# Nanobody variants against NADH-quinone oxidoreductase subunit F

The target was NADH-quinone oxidoreductase subunit F from Bacteroidales.

Target sequence: METKIKDITGAEITVTDLKEAVRQCRECLASPYLMPSGHTVGENHAYMLRQLLALQRRKREHGGQRP

Starting nanobody, numbered sequentially rather than by an antibody scheme: EVQLVESGGGLVQPGGSLRLSCAASGFTFDDYNMYWVRQAPGKGLEWVATISYSGALIYYVDSVKGRFTISRDNAKKSLYLQMNSLRAEDTAVYYCARGKRGFFDPEPTEAEFDYRGQGTLVTVSS

A model of the two together, with the target as the first chain:
Amino acid sequence: METKIKDITGAEITVTDLKEAVRQCRECLASPYLMPSGHTVGENHAYMLRQLLALQRRKREHGGQRP
Amino acid sequence: EVQLVESGGGLVQPGGSLRLSCAASGFTFDDYNMYWVRQAPGKGLEWVATISYSGALIYYVDSVKGRFTISRDNAKKSLYLQMNSLRAEDTAVYYCARGKRGFFDPEPTEAEFDYRGQGTLVTVSS
């Protein structure tokens, strides 16, 4: 599965494995490290994670009918 | 011992293509985020592309988007950079760099990677 998301600065990130991308973003949520943009690495990964989780939810909804 | 060995550089005309390889040894390759960085003559080190340890997240500097493709093969412990539509400003020594364990930074600074190889020279000249 190949999908694109945006990081917090609007940069395009390619997602090649949704499950692994979610796990990776969760690992980085606490990072206080500053990016050149002034956002922390943690903030960026939280931003990306919200998009990834929405994609996972959409995949489940499209793959099955809810009662 | 950690080793990163780049190869595939050379002389190419503008618009041409090259494929760079990086052979990794001495560490658990699939535990580390990897980067391509480059240094043009007389310039500082510039980040080019990032790929996360599993390959799940990929990011590029704006100047190479649509032209360069980073990939990795964890079974072969190898990192790659496919460079298409090369321009004179792509002339540089290209380095494979290993990231710090425990986080992914799409736009790393030099302080954020702990090892790099000796580099491979790419010259784009008419």
């Amino acid at each position: 599965m190949e999908t694109k998301i945006k990081d917090i600065t609007g940069a395009e990130i390619t997602v090649t494995d949704l499950k692994e991308a979610v796990r990776q973003c969760r690992e980085c949520l606490a990072s206080p490290y500053l990016m050149p943009s002034g956002h922390t690495v943690g903030e960026n990964h939280a931003y990306m994670l919200r998009q990834l989780l929405a994609l996972q939810r959409r995949k489940r909804e499209h793959g099955g009918q809810r009662p | 011992e950690v080793q990163l060995v780049e190869s595939g550089g050379g002389l190419v005309q503008p618009g041409g293509s090259l494929r760079l390889s990086c052979a990794a040894s001495g560490f658990t390759f699939d535990d580390y985020n990897m980067y391509w960085v480059r240094q043009a003559p007389g310039k500082g080190l510039e980040w080019v592309a990032t790929i996360s340890y599993s390959g799940a997240l990929i990011y590029y500097v704006d100047s190479v988007k649509g032209r360069f493709t980073i990939s990795r093969d964890n079974a072969k412990k190898s990192l790659y950079l496919q460079m298409n539509s090369l321009r004179a400003e792509d002339t540089a020594v290209y380095y494979c760099a290993r990231g710090k364990r425990g986080f992914f930074d799409p736009e790393p600074t030099e302080a954020e990677f702990d090892y790099r190889g000796q580099g491979t020279l790419v010259t784009v000249s008419s």

All structures and effects on binding described here were predicted by a model, and none was measured.

## Step 1: G55L

With G55L, the modelled interaction became much weaker than in the starting design, which remained the template. Gly55, in the binder's CDR2 loop, had made a backbone hydrogen bond to target Thr16, whereas the variant could not be placed reliably. Glycine allows backbone shapes that other residues disfavor, and the loop may have needed one.

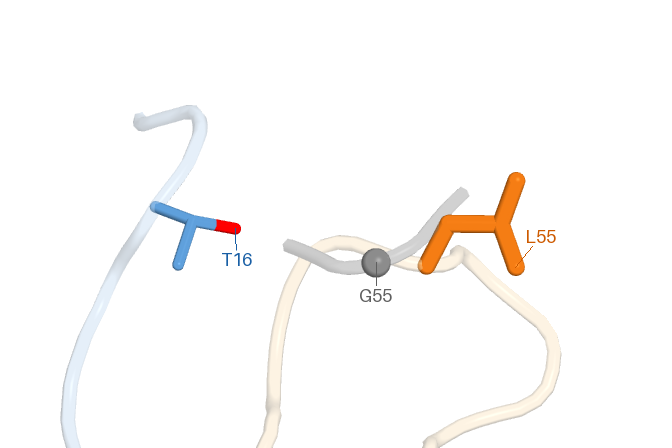
G55L beside target Thr16, with the old residue in gray, the new one in orange and the target in blue. Only one of the repeated predictions is pictured each time, with dashes for its possible hydrogen bonds; the text goes by what most predictions agree on, which may be fewer bonds.

## Step 2: A56Y/L57I

A56Y/L57I greatly weakened the modelled interaction. Binder Ala56 had paired backbones with target Thr16 and rested against the helical residues Glu20 and Ala21, while binder Leu57 lay against target Ile13 and Ala21. No trustworthy pose emerged for the variant. Tyrosine may have been too large, but the isoleucine could also have contributed.

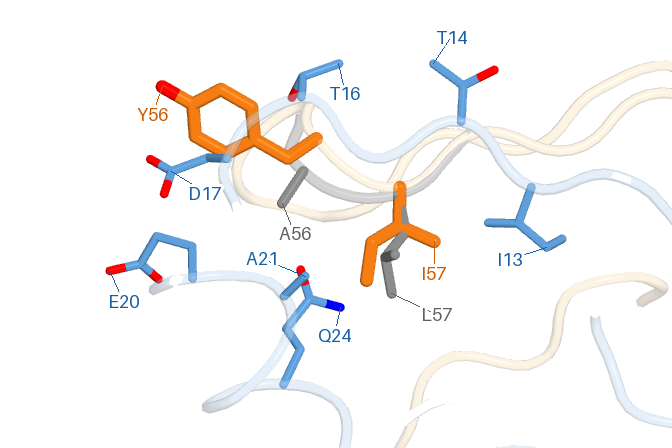
A56Y/L57I overlaid on the template's pose, near target Ile13, Thr16, Glu20 and Ala21.

## Step 3: S54Y/F104L

The modelled interaction got weaker with S54Y/F104L. Binder Ser54 had hydrogen-bonded to target Gln24, and Phe104 in CDR3 had leaned on target His45. The variant's placement was uncertain, so losing either the small polar side chain or the aromatic ring remained a possible cause.

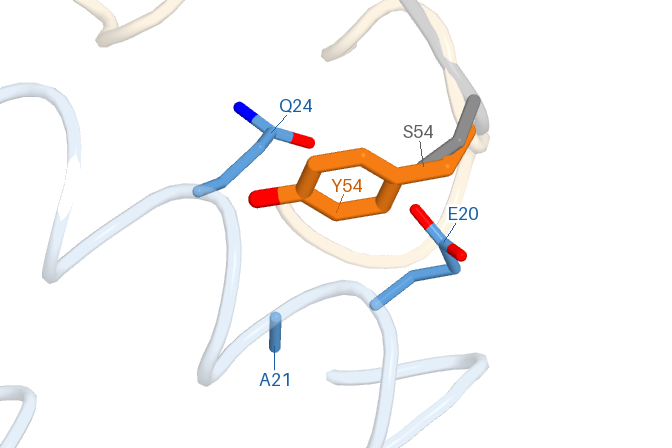
S54Y superimposed on the template's pose, with target Glu20, Ala21 and Gln24.

## Step 4: A56L

A56L alone left the modelled interaction far weaker. Alanine's fit against target Glu20 and Ala21 gave way to an unreliable pose. Together with step 2, this suggested that backbone pairing with target Thr16 left little room for a side chain at binder position 56.

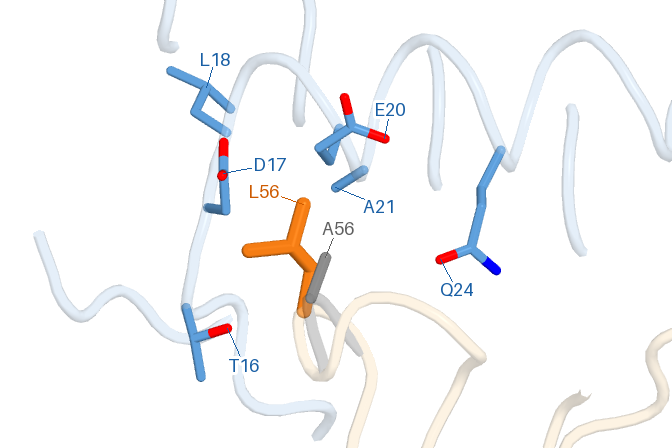
A56L laid onto the template's pose, among target Thr16, Asp17, Glu20 and Ala21.

## Step 5: G55Q

G55Q weakened the modelled interaction, though less than G55L had. There was no dependable pose in which to check the hydrogen bond to target Thr16. Since polar and hydrophobic replacements had both lost ground, the loss of glycine itself seemed the likely cause.

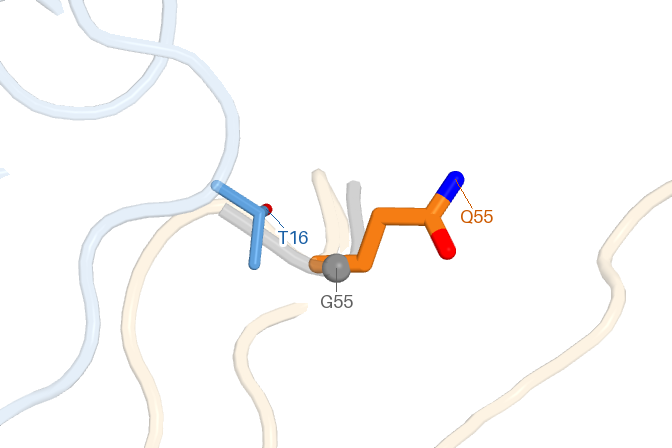
G55Q next to target Thr16.

## Step 6: G102R/F103W

G102R/F103W made the modelled interaction much stronger, and the variant became the template. In CDR3, Gly102 had grazed target Cys28, and Arg102 only brushed target Glu27. Binder Trp103 kept phenylalanine's contact with target Tyr33 and also reached Val41.

Neighboring contacts changed too: binder Arg101 settled against target Tyr33, and binder Phe104 shifted its packing from target His45 to Ile13. The gain could have come from a positive charge near Glu27, the larger ring or a reseated loop, and this step could not separate them.

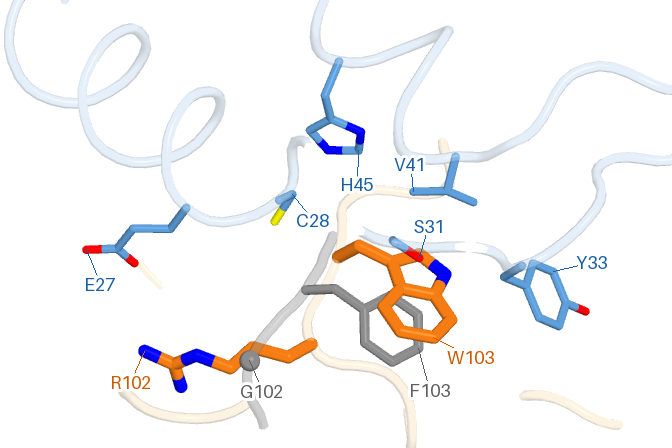
G102R/F103W with target Glu27, Cys28, Tyr33, Val41 and His45.

## Step 7: L57F/W103G

The modelled interaction was essentially unchanged by L57F/W103G, so the template was kept. Binder Phe57 retained leucine's contacts with target Ile13 and Ala21 and added Val15, Gln24, Cys25 and Leu52. Binder Gly103 gave up tryptophan's packing and only skimmed target Cys28, Val41 and His45. Either both swaps mattered little or their effects cancelled.

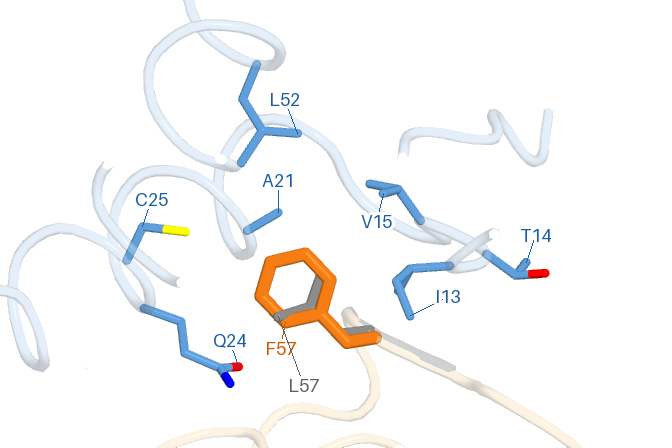
L57F among target Ile13, Val15, Ala21, Gln24, Cys25 and Leu52.

## Step 8: L57W/F104Y

L57W/F104Y produced a much weaker modelled interaction. Binder Trp57 reached beyond leucine's partners to target Ile5, Val15, Cys25, Met48 and Leu52, and hydrogen-bonded to Gln24. Binder Tyr104 met target Asp7, Ile13 and Met48 but lacked the backbone hydrogen bond that Phe104 had made to target His45.

Binder Ser52 also lost its bond to target Gln24, while binder Ile58 and Pro106 stopped packing against target Thr14 and Ile13, respectively. The larger rings may have won their contacts by disturbing the surrounding fit.

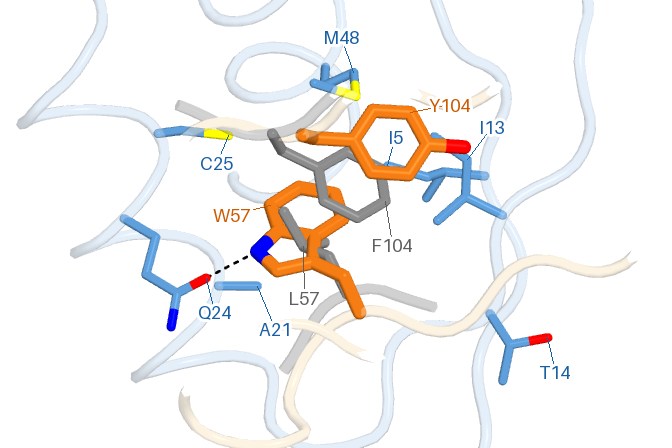
L57W/F104Y with target Ile5, Ile13, Ala21, Gln24, Cys25 and Met48.

## Step 9: S52N

S52N left the modelled interaction about where it was and was not carried forward. Like serine, binder Asn52 hydrogen-bonded to target Gln24. Binder Ala56, Leu57 and Phe104 gained contacts with target Asp17, Gln24 and Met48, respectively. Against that, binder Ser54 lost its bond to target Gln24, and binder Ile58 its packing with target Thr16. The exchange appeared to be even.

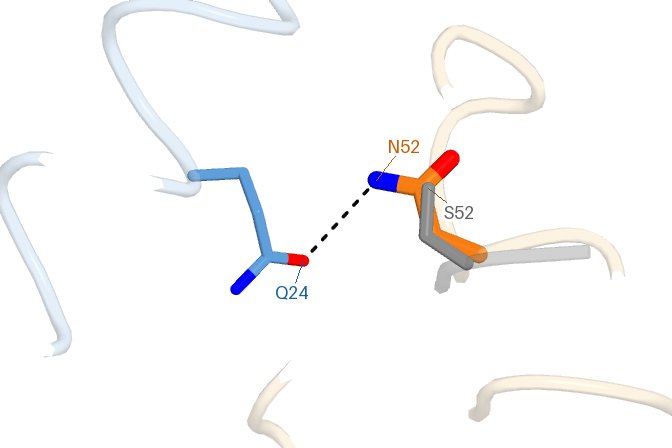
S52N beside target Gln24.

## Step 10: L57K

The modelled interaction weakened sharply with L57K. Binder Leu57 had covered the nonpolar side chains of target Ile13 and Ala21, and the lysine variant found no convincing placement. Burying a charge against that patch was probably costly.

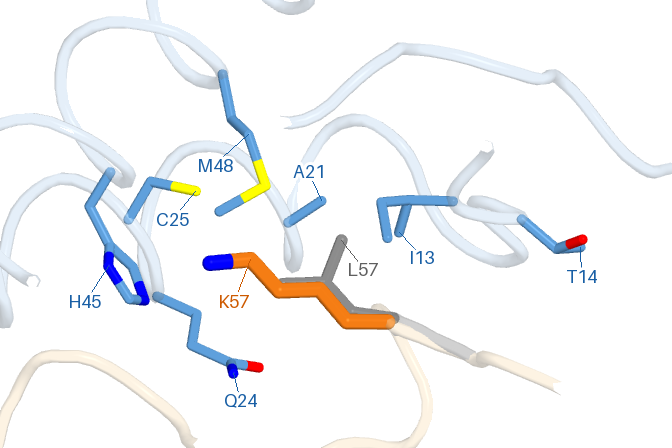
L57K overlaid on the template's pose, near target Ile13, Ala21, Gln24 and Cys25.

## Step 11: G55T/F104S

A weaker modelled interaction followed G55T/F104S. Binder Thr55 preserved the backbone bond to target Thr16. Binder Ser104 lost both the packing with target Ile13 and the bond to His45, making only glancing contact with target Met35 and Asn44. Packing also lapsed between binder Ile58 and target Thr14, and between binder Tyr59 and target Ala11 and Glu12. The missing ring was a plausible cause, but so was the missing glycine.

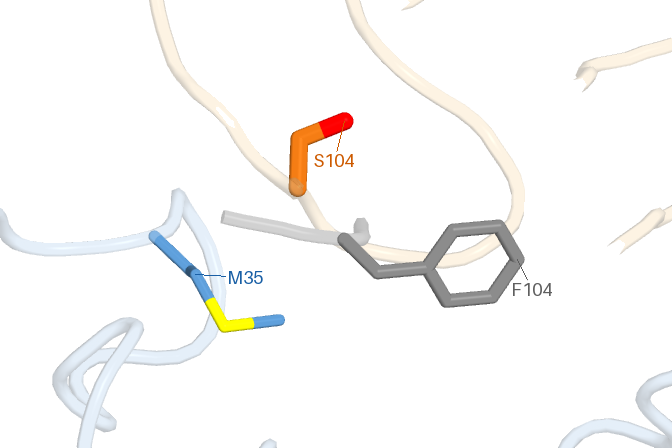
F104S near target Met35, with the old binder laid onto the new pose.

## Step 12: Y59N/F104P

Y59N/F104P weakened the modelled interaction by a wide margin. Binder Tyr59 had spanned Ala11, Glu12 and Ile13 on a target strand, whereas Asn59 reached only Ile13. Binder Pro104 merely grazed target His45, without the earlier hydrogen bond, and neither it nor Pro106 packed against target Ile13. Removing both rings probably left this strand poorly covered, and proline may also have constrained CDR3.

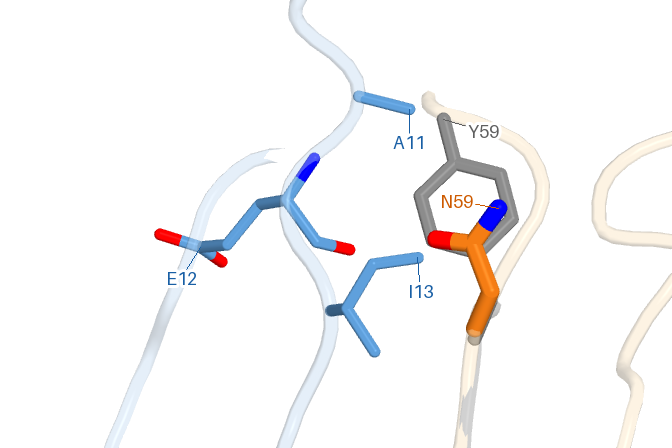
Y59N alongside target Ala11, Glu12 and Ile13.

## Step 13: D105E/F113L

The modelled interaction grew stronger with D105E/F113L, and both swaps entered the template. Binder Asp105 had made no consistent target contact, and the longer Glu105 just reached target Met35 and Val41. Neither residue at binder position 113 held a steady contact. Elsewhere, framework Lys65 formed a salt bridge with target Glu12, while binder Tyr59 lost its packing there. The bridge may have helped, but the swapped residues' own contacts did not explain the gain.

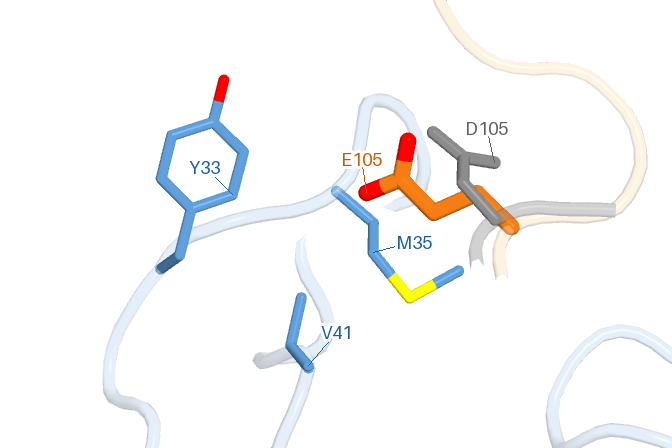
D105E near target Tyr33, Met35 and Val41.

## Step 14: Y53W/S54D

With Y53W/S54D, the modelled interaction was far weaker. In the template, binder Tyr53 had hydrogen-bonded to target Arg23 and Glu27. Trp53, lacking the hydroxyl, kept only the packing against target Gln24. Binder Ser54 had touched target Glu20 and bonded to Gln24, whereas Asp54 put a negative charge close to Glu20. Lost hydrogen bonds and charge repulsion were both likely contributors.

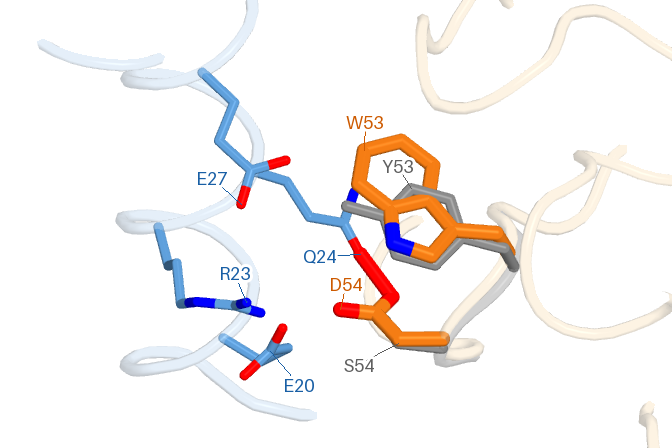
Y53W/S54D facing target Glu20, Arg23, Gln24 and Glu27.

## Step 15: R102Y

R102Y made the modelled interaction weaker. In this template, binder Arg102 had formed a salt bridge with target Glu27, despite lying near the positive target Arg23. Tyr102 only brushed target Glu27 and Cys28, and binder Ile58 and Trp103 lost their respective packing with target Thr14 and Cys28. The salt bridge had apparently outweighed the nearby repulsion.

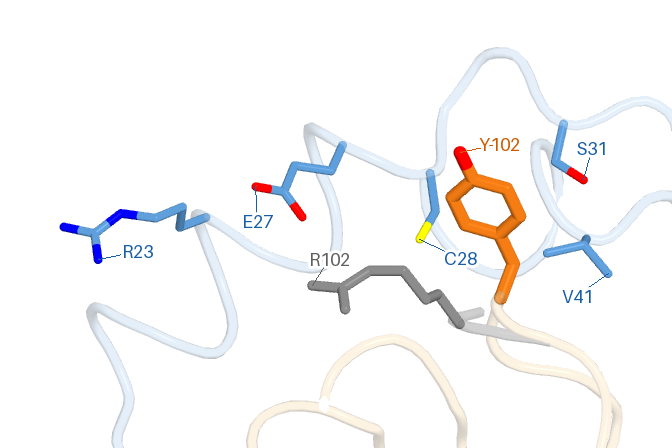
R102Y with target Arg23, Glu27 and Cys28.

## Step 16: W103G

On its own, W103G strengthened the modelled interaction, and it was kept. Binder Trp103 had lain against target Cys28, Tyr33 and Val41, while Gly103 made only faint contact with Cys28, Val41 and His45. Binder Glu105 now packed against target Val41, so less bulk or more flexibility may have helped the loop settle.

The result suggested that the gain in step 6 owed more to arginine than to tryptophan. It also hinted that L57F had offset a benefit in step 7, although that template was different.

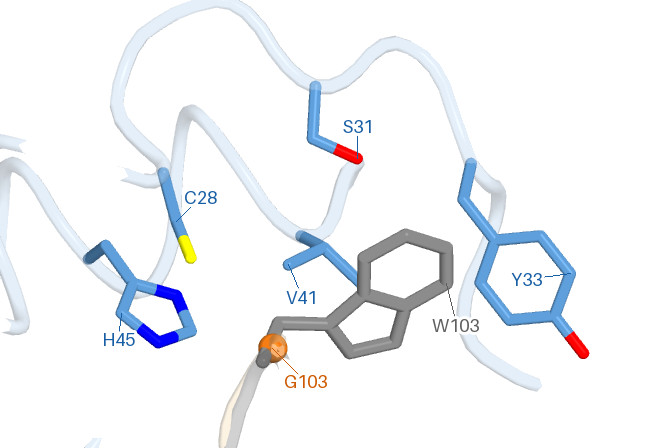
W103G among target Cys28, Tyr33, Val41 and His45.

## The final design: G102R/F103G/D105E/F113L

The best design came from step 16 and carried G102R/F103G/D105E/F113L relative to the start. Its modelled interaction was much stronger than the starting design's, and its interface was predicted with confidence.

Final sequence: EVQLVESGGGLVQPGGSLRLSCAASGFTFDDYNMYWVRQAPGKGLEWVATISYSGALIYYVDSVKGRFTISRDNAKKSLYLQMNSLRAEDTAVYYCARGKRRGFEPEPTEAELDYRGQGTLVTVSS

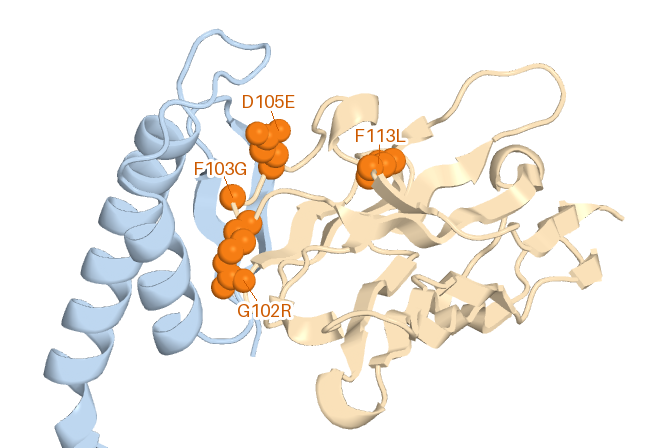
The final complex, with the target in pale blue, the binder in pale orange and the side chains that differ from the start as orange spheres.

## What the predictions favored

The predictions favored a CDR2 held to target Thr14 and Thr16 by backbone hydrogen bonds from binder Gly55, Ala56 and Ile58. Glycine suited position 55, alanine position 56, and a hydrophobic residue such as leucine position 57. Along the target helix, small neutral polar residues at binder positions 52 and 54 bonded to Gln24, and binder Tyr53 bonded to Arg23 and Glu27.

The better designs also kept binder Tyr59 and Phe104 over target Ile13, though neither was swapped alone. Binder Arg102 and Lys65 paired with target Glu27 and Glu12, respectively. Glycine was preferred to tryptophan at binder position 103, with Glu105 resting against target Val41.

The predictions argued against bulk at binder positions 55 and 56, lysine at 57 and tyrosine at 102. Paired swaps also cautioned against tryptophan at 53 or 57, an acid near target Glu20, and removing the rings at binder positions 59 and 104. Extra contacts from a larger side chain did not reliably mean stronger predicted binding.